# Substitutions in a nanobody directed at an antibiotic biosynthesis monooxygenase

An exposed phenylalanine stood out from the largely helical site on the target, an antibiotic biosynthesis monooxygenase from Chitinibacteraceae. The binder was a 125-residue nanobody. All structures and binding effects were computed, so they are plausible estimates and not measurements.

Target sequence: MTSSTVAKPDIPAATQGAVFRVDQFVVPNAVLPAFMKQVRRIDALLHEMPGCEQNLVLTRAHDADTTRVLTLVQWQSQTAMVVARDFVQQIYAAEGFAPPAFIQQLGVVADFGVFGVA

Starting nanobody: EVQLLESGGGLVQPGGSLRLSCAASGRTSSIIVMGWFRQAPGKGREFVATIIVSDGSTYYGDSVKGRFTISRDNSKNTAYLQMNSLRAEDTAVYYCAAVSIVLDDDGYDLLKSYWGQGTQVTVSS

Structure prediction before any mutation:
């Protein structure tokens, strides 16, 4: 399997190959276990999705009371990423889970991003 | 583990109908969602339909709303996709998907997906 297949992304023209979804979160330490539980669930699902070539969950200290969590998923194409997003939304519906409300209730600050390879 | 087997694909004229089946076997009691995706030649995979096992709620992609119906027979662990008013643009390989909850020893639930090998649907005059 190669990483050469790519959908035409809305990113600078120099990029080819895989599309990366990279999200960052600043998470209060007091709620980190609850936050990480949900991150691990979705990470495990994405690992099984067609077109997922790599997925990682990374952490570092942010300040004395918070931890920075970074999630990275490498997709074969933008289309693969969109399909996975739509499927995950249906799973959230099946569980009655609302990510924006969850993030707000835990006091998590989120930054979402889609990247191409420079 | 779960295995998914699609059937019911074939050649059909525009305006015709087909019914796809997806039989699930193995550890099927933990499945929470079943669904269908499709991939046309030279295109990416597209969401078609899902059904939520617990309450039967259904969801459809915009391109198939009103023409396709997903259903499930709980006693047979089988999902069906009834495809009516078929068009040339519906030509694709159709894949069944399922998602299960798996609990680890610490009591954390994990989501695991399963995919069939696909069945070809061709709409041609």
């Amino acid at each position: 399997m190669t990483s050469s297949t790519v959908a035409k992304p809305d990113i600078p023209a120099a990029t080819q190959g895989a599309v990366f979804r990279v999200d960052q979160f600043v998470v209060p330490n007091a709620v980190l276990p609850a936050f990480m539980k949900q991150v691990r669930r979705i990470d495990a699902l994405l690992h099984e999705m067609p077109g997922c070539e790599q997925n990682l969950v990374l952490t570092r200290a942010h300040d004395a009371d918070t931890t920075r969590v970074l999630t990275l998923v490498q997709w074969q194409s933008q289309t693969a990423m969109v399909v996975a997003r739509d499927f995950v939304q249906q799973i959230y519906a099946a569980e009655g889970f609302a990510p924006p409300a969850f993030i707000q209730q835990l006091g998590v600050v989120a930054d979402f991003g889609v990247f191409g390879v420079a | 583990e779960v295995q998914l087997l699609e059937s019911g694909g074939g050649l059909v004229q525009p305006g015709g109908s087909l019914r796809l089946s997806c039989a699930a076997s193995g550890r099927t009691s933990s499945i929470i969602v079943m669904g269908w995706f499709r991939q046309a030649p030279g295109k990416g995979r597209e969401f078609v339909a899902t059904i939520i096992v617990s309450d039967g709620s259904t969801y459809y992609g915009d391109s198939v709303k009103g023409r396709f119906t997903i259903s499930r027979d709980n006693s047979k662990n089988t999902a069906y996709l009834q495809m009516n008013s078929l068009r040339a643009e519906d030509t694709a390989v159709y894949y069944c998907a399922a998602v299960s909850i798996v609990l680890d020893d610490d009591g954390y639930d994990l989501l695991k997906s399963y995919w069939g090998q696909g069945t070809q649907v061709t709409v041609s005059s």

Numbering ran sequentially along each chain and followed no antibody scheme. Initially, the phenylalanine, target F87, lay against binder F37, T50 and V99, while CDR3 also reached target K37, R41, L45 and I91. Each design was built from and compared with the reference, the best design up to that point.

## 1. Y108N/D109H

Following Y108N/D109H in CDR3, the complex was predicted to be less stable. Binder Y108 had rested against target K37, and the backbone of D109 had hydrogen-bonded to target R41. The variant could not be placed reliably, which left the cause unresolved.

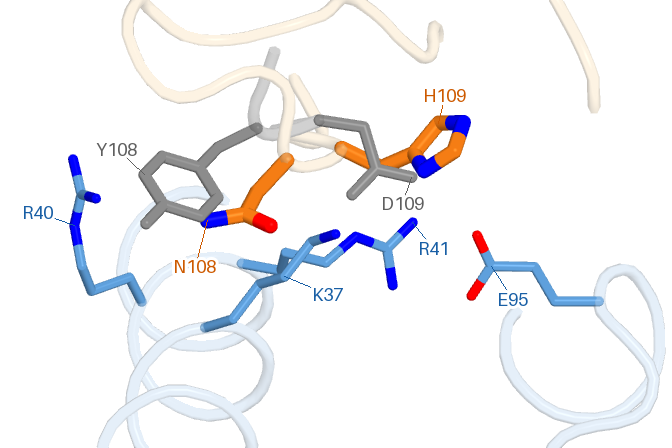
Y108N/D109H laid onto the earlier pose, with old side chains gray, new ones orange and target K37, R40, R41 and E95 blue. Each close-up shows one of several predicted models, with close polar atoms joined by dashes; a bond that most other predictions lack is treated as absent in the text.

## 2. I32F/Y59H

Predicted affinity for the I32F/Y59H variant went down. In the reference, I32 of CDR1 touched target E95, and Y59 of CDR2 touched target Q90. No dependable pose emerged to show whether the bulkier phenylalanine or the smaller histidine was responsible.

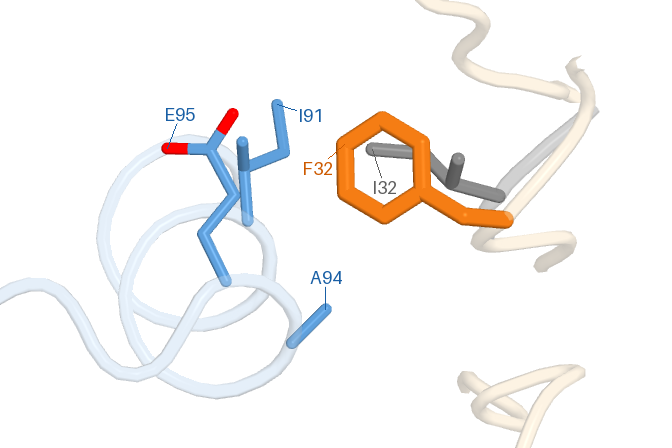
I32F beside target I91, A94 and E95.

## 3. Y108D/S113L

With Y108D/S113L in CDR3, modelled binding appeared greatly enhanced, and this design became the reference. D108 kept the tyrosine's contact with target K37 and added a salt bridge. Whereas S113 had grazed target L45 and E48, L113 lay against target E48, M49 and F87 and made a backbone hydrogen bond to E48. Charge pairing and added nonpolar surface may both have helped, outweighing the lost bond between binder D109 and target R41.

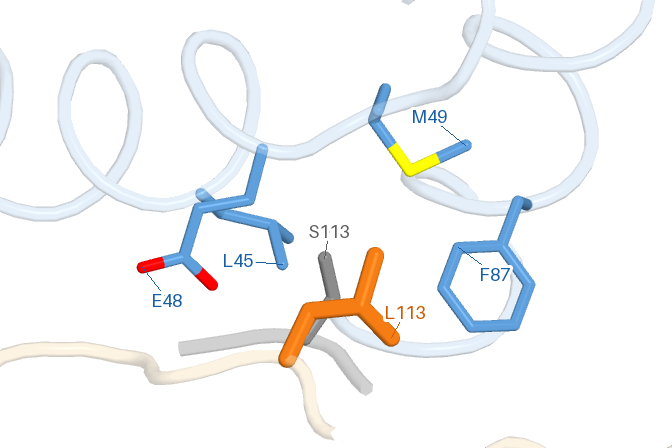
S113L among target L45, E48, M49 and F87.

## 4. L111W

The L111W variant was expected to bind more avidly than the reference and replaced it. The CDR3 tryptophan retained leucine's contacts with target R41, L45 and I91, reached I42 and Y92, and hydrogen-bonded to E95. Its large indole probably filled the space between the helices better while offering an NH to the acid.

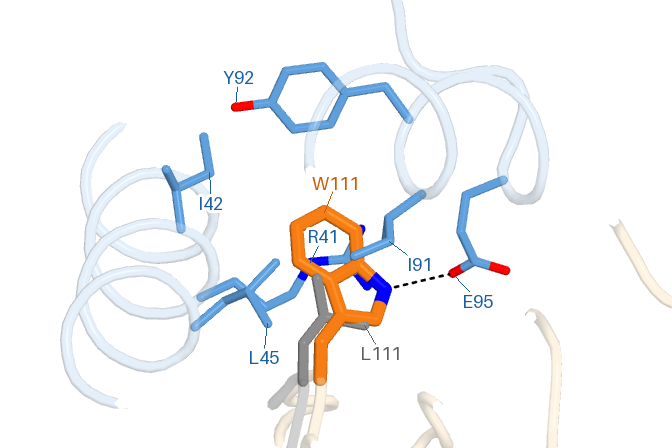
L111W with target R41, I42, L45, I91, Y92 and E95.

## 5. Y59N/K112V

Carrying Y59N/K112V, the nanobody was predicted to be a weaker binder. N59 still touched target Q90, but valine could not reproduce the salt bridge from CDR3 K112 to target E48. Binder L113 also lost its hydrogen bond to that glutamate, suggesting a looser hold on this edge of the site.

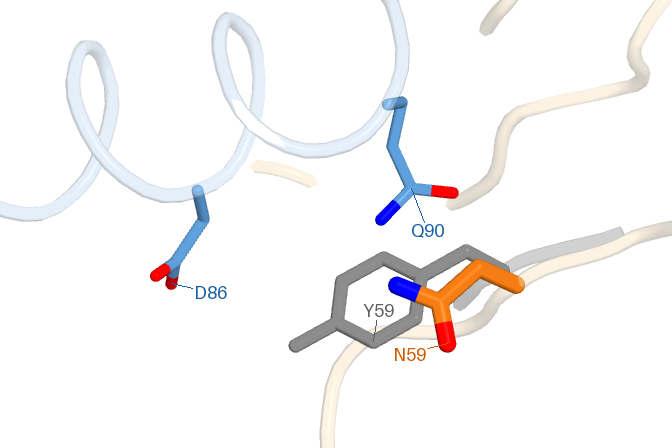
Y59N near target D86 and Q90.

## 6. D109I/W111L

Following D109I/W111L, the computed complex was far less stable. Binder position 109 stayed peripheral, with isoleucine brushing target R41 and E95, while L111 retained only target I91 among the tryptophan's partners. Given design 4, removing the indole probably explained at least part of the decline.

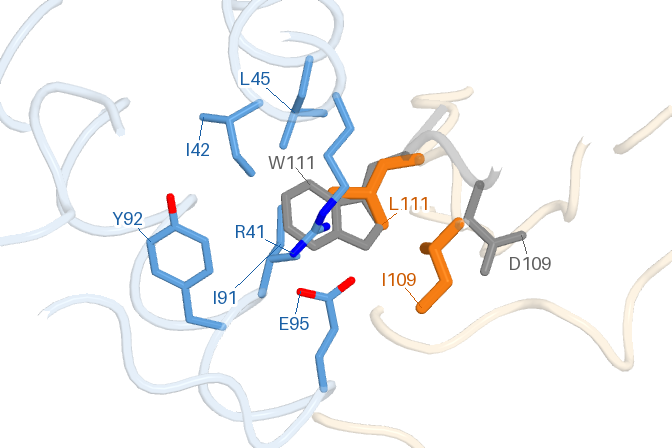
D109I/W111L with target R41, I42, L45, I91, Y92 and E95.

## 7. T50R

Predicted affinity for T50R, in CDR2, fell sharply. Threonine had contacted target F87 and Q90, whereas arginine hydrogen-bonded to Q90 but left F87. Binder L113 also lost its bond to target E48, although binder W115 gained one. The long side chain may have fitted poorly beside the target's aromatic ring in this pose.

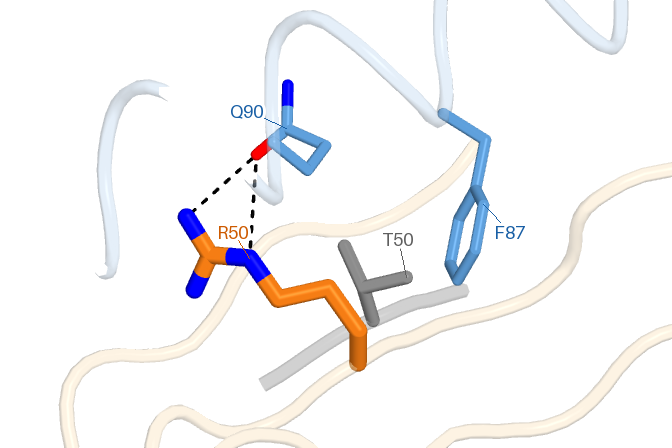
T50R beside target F87 and Q90.

## 8. D109P

In the presence of D109P, modelled binding appeared essentially unaffected. Aspartate had only skimmed target R41, while proline settled against it and formed a backbone hydrogen bond. These contacts brought no evident advantage, and design 4 remained the reference.

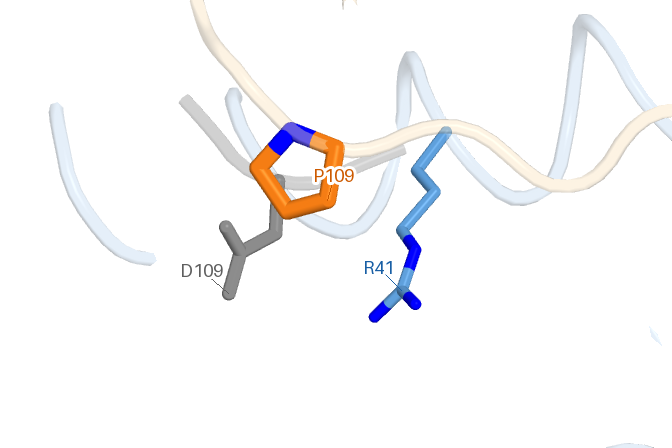
D109P next to target R41.

## 9. T50R/D109P

The T50R/D109P variant was expected to bind more avidly and became the reference. Here R50 kept threonine's contacts with target F87 and Q90 and added a salt bridge to target D86. P109 hydrogen-bonded through its backbone to target R41 and touched E95. In CDR1, I32 moved onto target I91 and V33 onto target F87.

Neither substitution had helped alone. The stiffer CDR3 may have favored a seating that accommodated the arginine, although the contacts did not establish how.

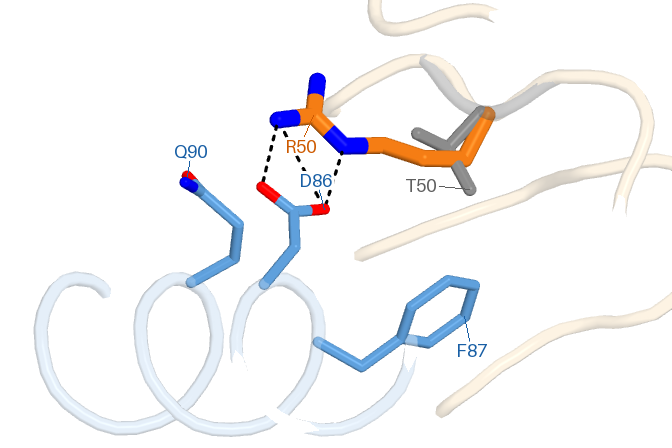
T50R with target D86, F87 and Q90, the old binder laid onto the new pose.

## 10. R50K/I52T

Carrying R50K/I52T in CDR2, the nanobody was predicted to be a much weaker binder. The pose shifted, and K50 kept target Q90 but lost F87 and the D86 salt bridge. Binder position 52 exchanged target Q90 for A94. Positive charge alone seemed insufficient to replace arginine's broad guanidinium group, though the accompanying threonine complicated that reading.

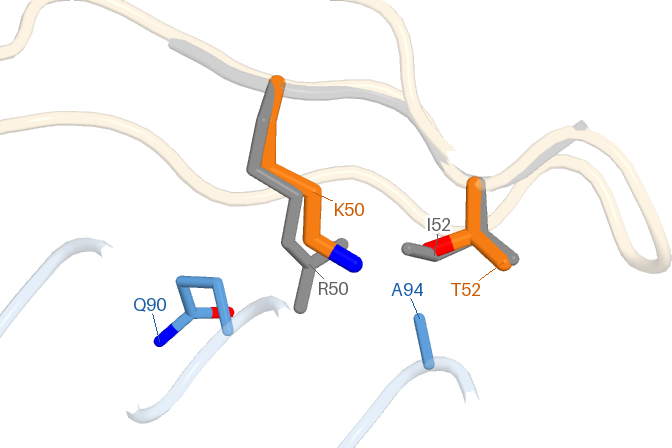
R50K/I52T with target Q90 and A94, the old binder laid onto the new pose.

## 11. V33G/L113I

Following V33G/L113I, the modelled complex was far less stable. Glycine removed the CDR1 side chain that had met target F87. I113 kept target E48 and added L45 and M49, so the glycine, which also makes loops more flexible, was the likelier cause.

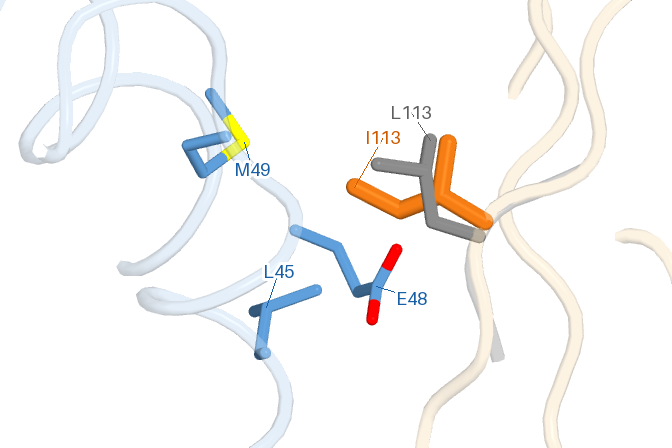
L113I near target L45, E48 and M49.

## 12. R50Y

Predicted affinity for R50Y dropped steeply. Tyrosine preserved the contacts with target F87 and Q90 but replaced the D86 salt bridge with a hydrogen bond to that residue's backbone. Binder framework residues F37 and F47 both lost target F87. The rigid, neutral ring apparently sacrificed the charge pair and disturbed nearby aromatic packing.

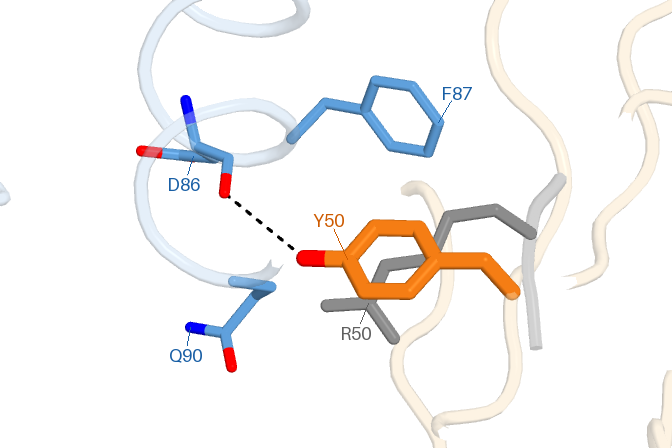
R50Y beside target D86, F87 and Q90.

## 13. R50T/W111L

With R50T/W111L, computed binding appeared greatly diminished. T50 touched target F87 and hydrogen-bonded to Q90 but could not form the D86 salt bridge, while L111 gave up target I42, V88, Y92 and E95. The pose shifted, consistent with two anchors having been loosened together.

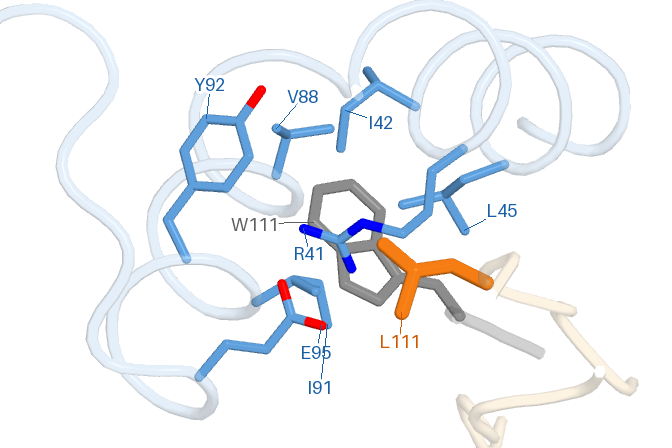
W111L with target R41, I42, L45, V88, I91, Y92 and E95.

## 14. D106Q

The D106Q variant was expected to bind about as well as the reference and was not retained. Glutamine scarcely reached target K37, and the salt bridges to it from CDR3 D106 and D104 disappeared. They may have been dispensable because binder D108 remained available to the same lysine.

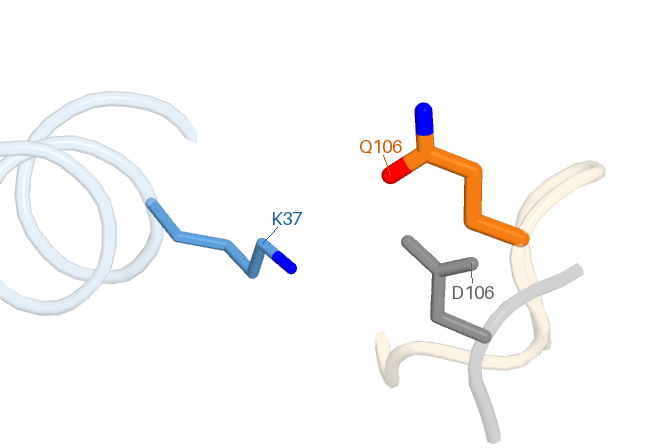
D106Q near target K37.

## 15. Y59K

Carrying Y59K, the nanobody was predicted to bind more weakly. Lysine maintained tyrosine's contact with target D86 and added a salt bridge. However, binder R50 lost target Q90, and binder W111 lost target I42 and V88. A second cation at this aspartate may have competed with the arginine and unsettled the fit.

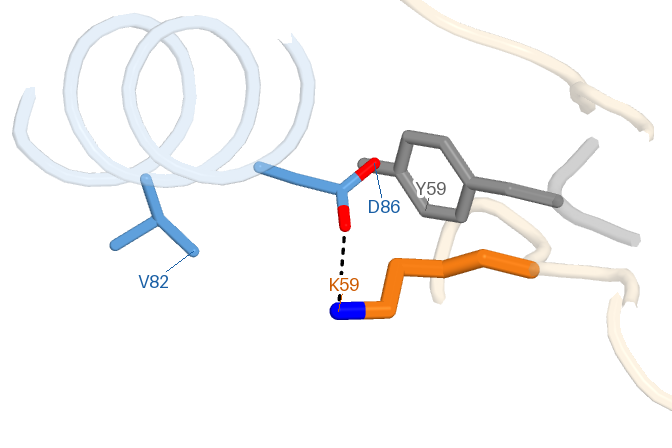
Y59K beside target V82 and D86.

## 16. I101L/P109I

Following I101L/P109I in CDR3, the computed complex was less stable. I101 had leaned on target I91 and E95, whereas the differently branched leucine found no consistent partner. I109 lacked proline's backbone hydrogen bond to target R41. Either substitution could have altered how the loop sat.

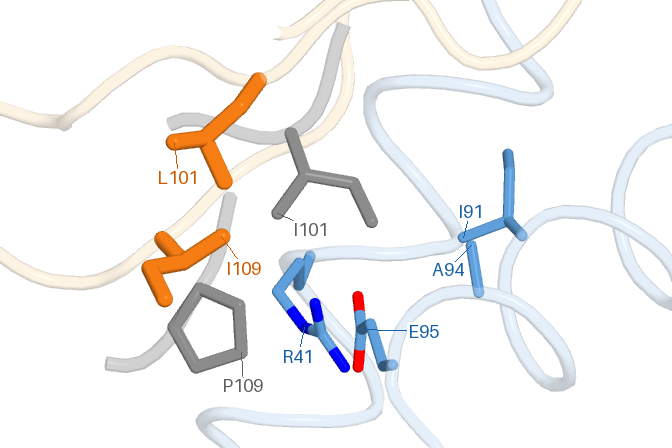
I101L/P109I with target R41, I91, A94 and E95.

## 17. I52T/P109D

Predicted affinity for I52T/P109D stayed about the same, and the reference was kept. T52 hydrogen-bonded to target Q90, which isoleucine had simply touched. D109 lost the bond to target R41 and brought its negative charge close to target E95. New polar contacts from binder K112 and L113 to target E48 may have compensated, so proline did not seem essential in this setting.

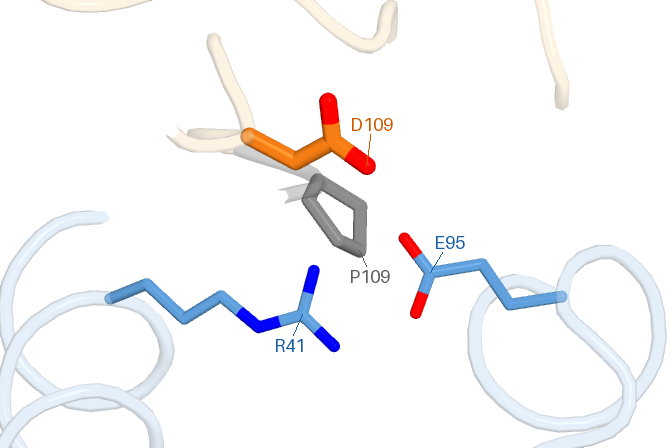
P109D near target R41 and E95.

## 18. I32D/V33N

With I32D/V33N in CDR1, modelled binding appeared severely diminished. I32 had contacted target I91 and A94, and V33 had met target F87. Polar replacements would be costly to bury on that nonpolar surface, but the variant's placement was too uncertain to confirm this explanation.

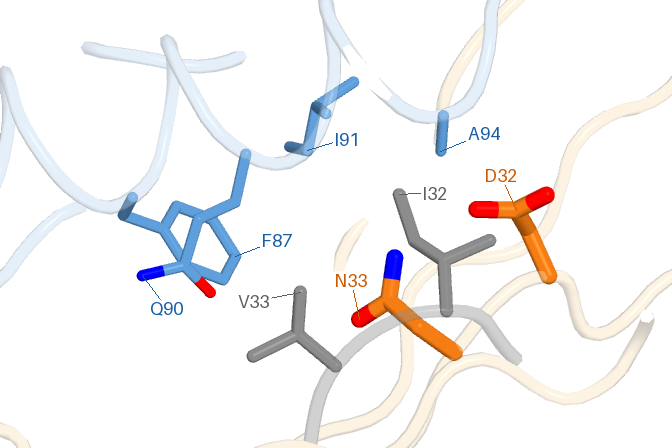
I32D/V33N with target F87, Q90, I91 and A94.

## The final design and the target's preferences

Design 9 was the best overall, carrying T50R/Y108D/D109P/L111W/S113L. It was predicted to bind far better than the starting nanobody, and its interface was modelled with confidence.

Final nanobody: EVQLLESGGGLVQPGGSLRLSCAASGRTSSIIVMGWFRQAPGKGREFVARIIVSDGSTYYGDSVKGRFTISRDNSKNTAYLQMNSLRAEDTAVYYCAAVSIVLDDDGDPLWKLYWGQGTQVTVSS

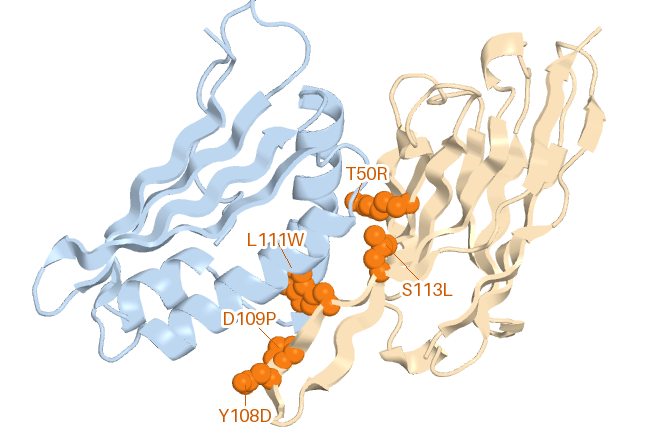
The final complex, with the target pale blue, the binder pale orange and the substituted side chains as orange spheres.

The predictions favored a nonpolar center bordered by complementary charges. Binder position 111 did better with tryptophan than leucine, spanning target I42, L45, V88, I91 and Y92 and bonding to E95. Hydrophobic binder residues I32, V33, F37, F47, V99 and I101 covered the patch around target F87 and I91. At the edges, aspartate at binder 108 faced target K37 and leucine at 113 met target E48, a benefit seen only for the pair. Arginine at binder 50 was favored when it reached target D86 while staying against F87, as it did alongside binder P109.

The predictions argued against shrinking binder W111, and against designs that made positions 32 and 33 polar, put glycine at 33, or replaced R50 or Y59. Additional salt bridges were not reliably useful, particularly when they came at the expense of central packing.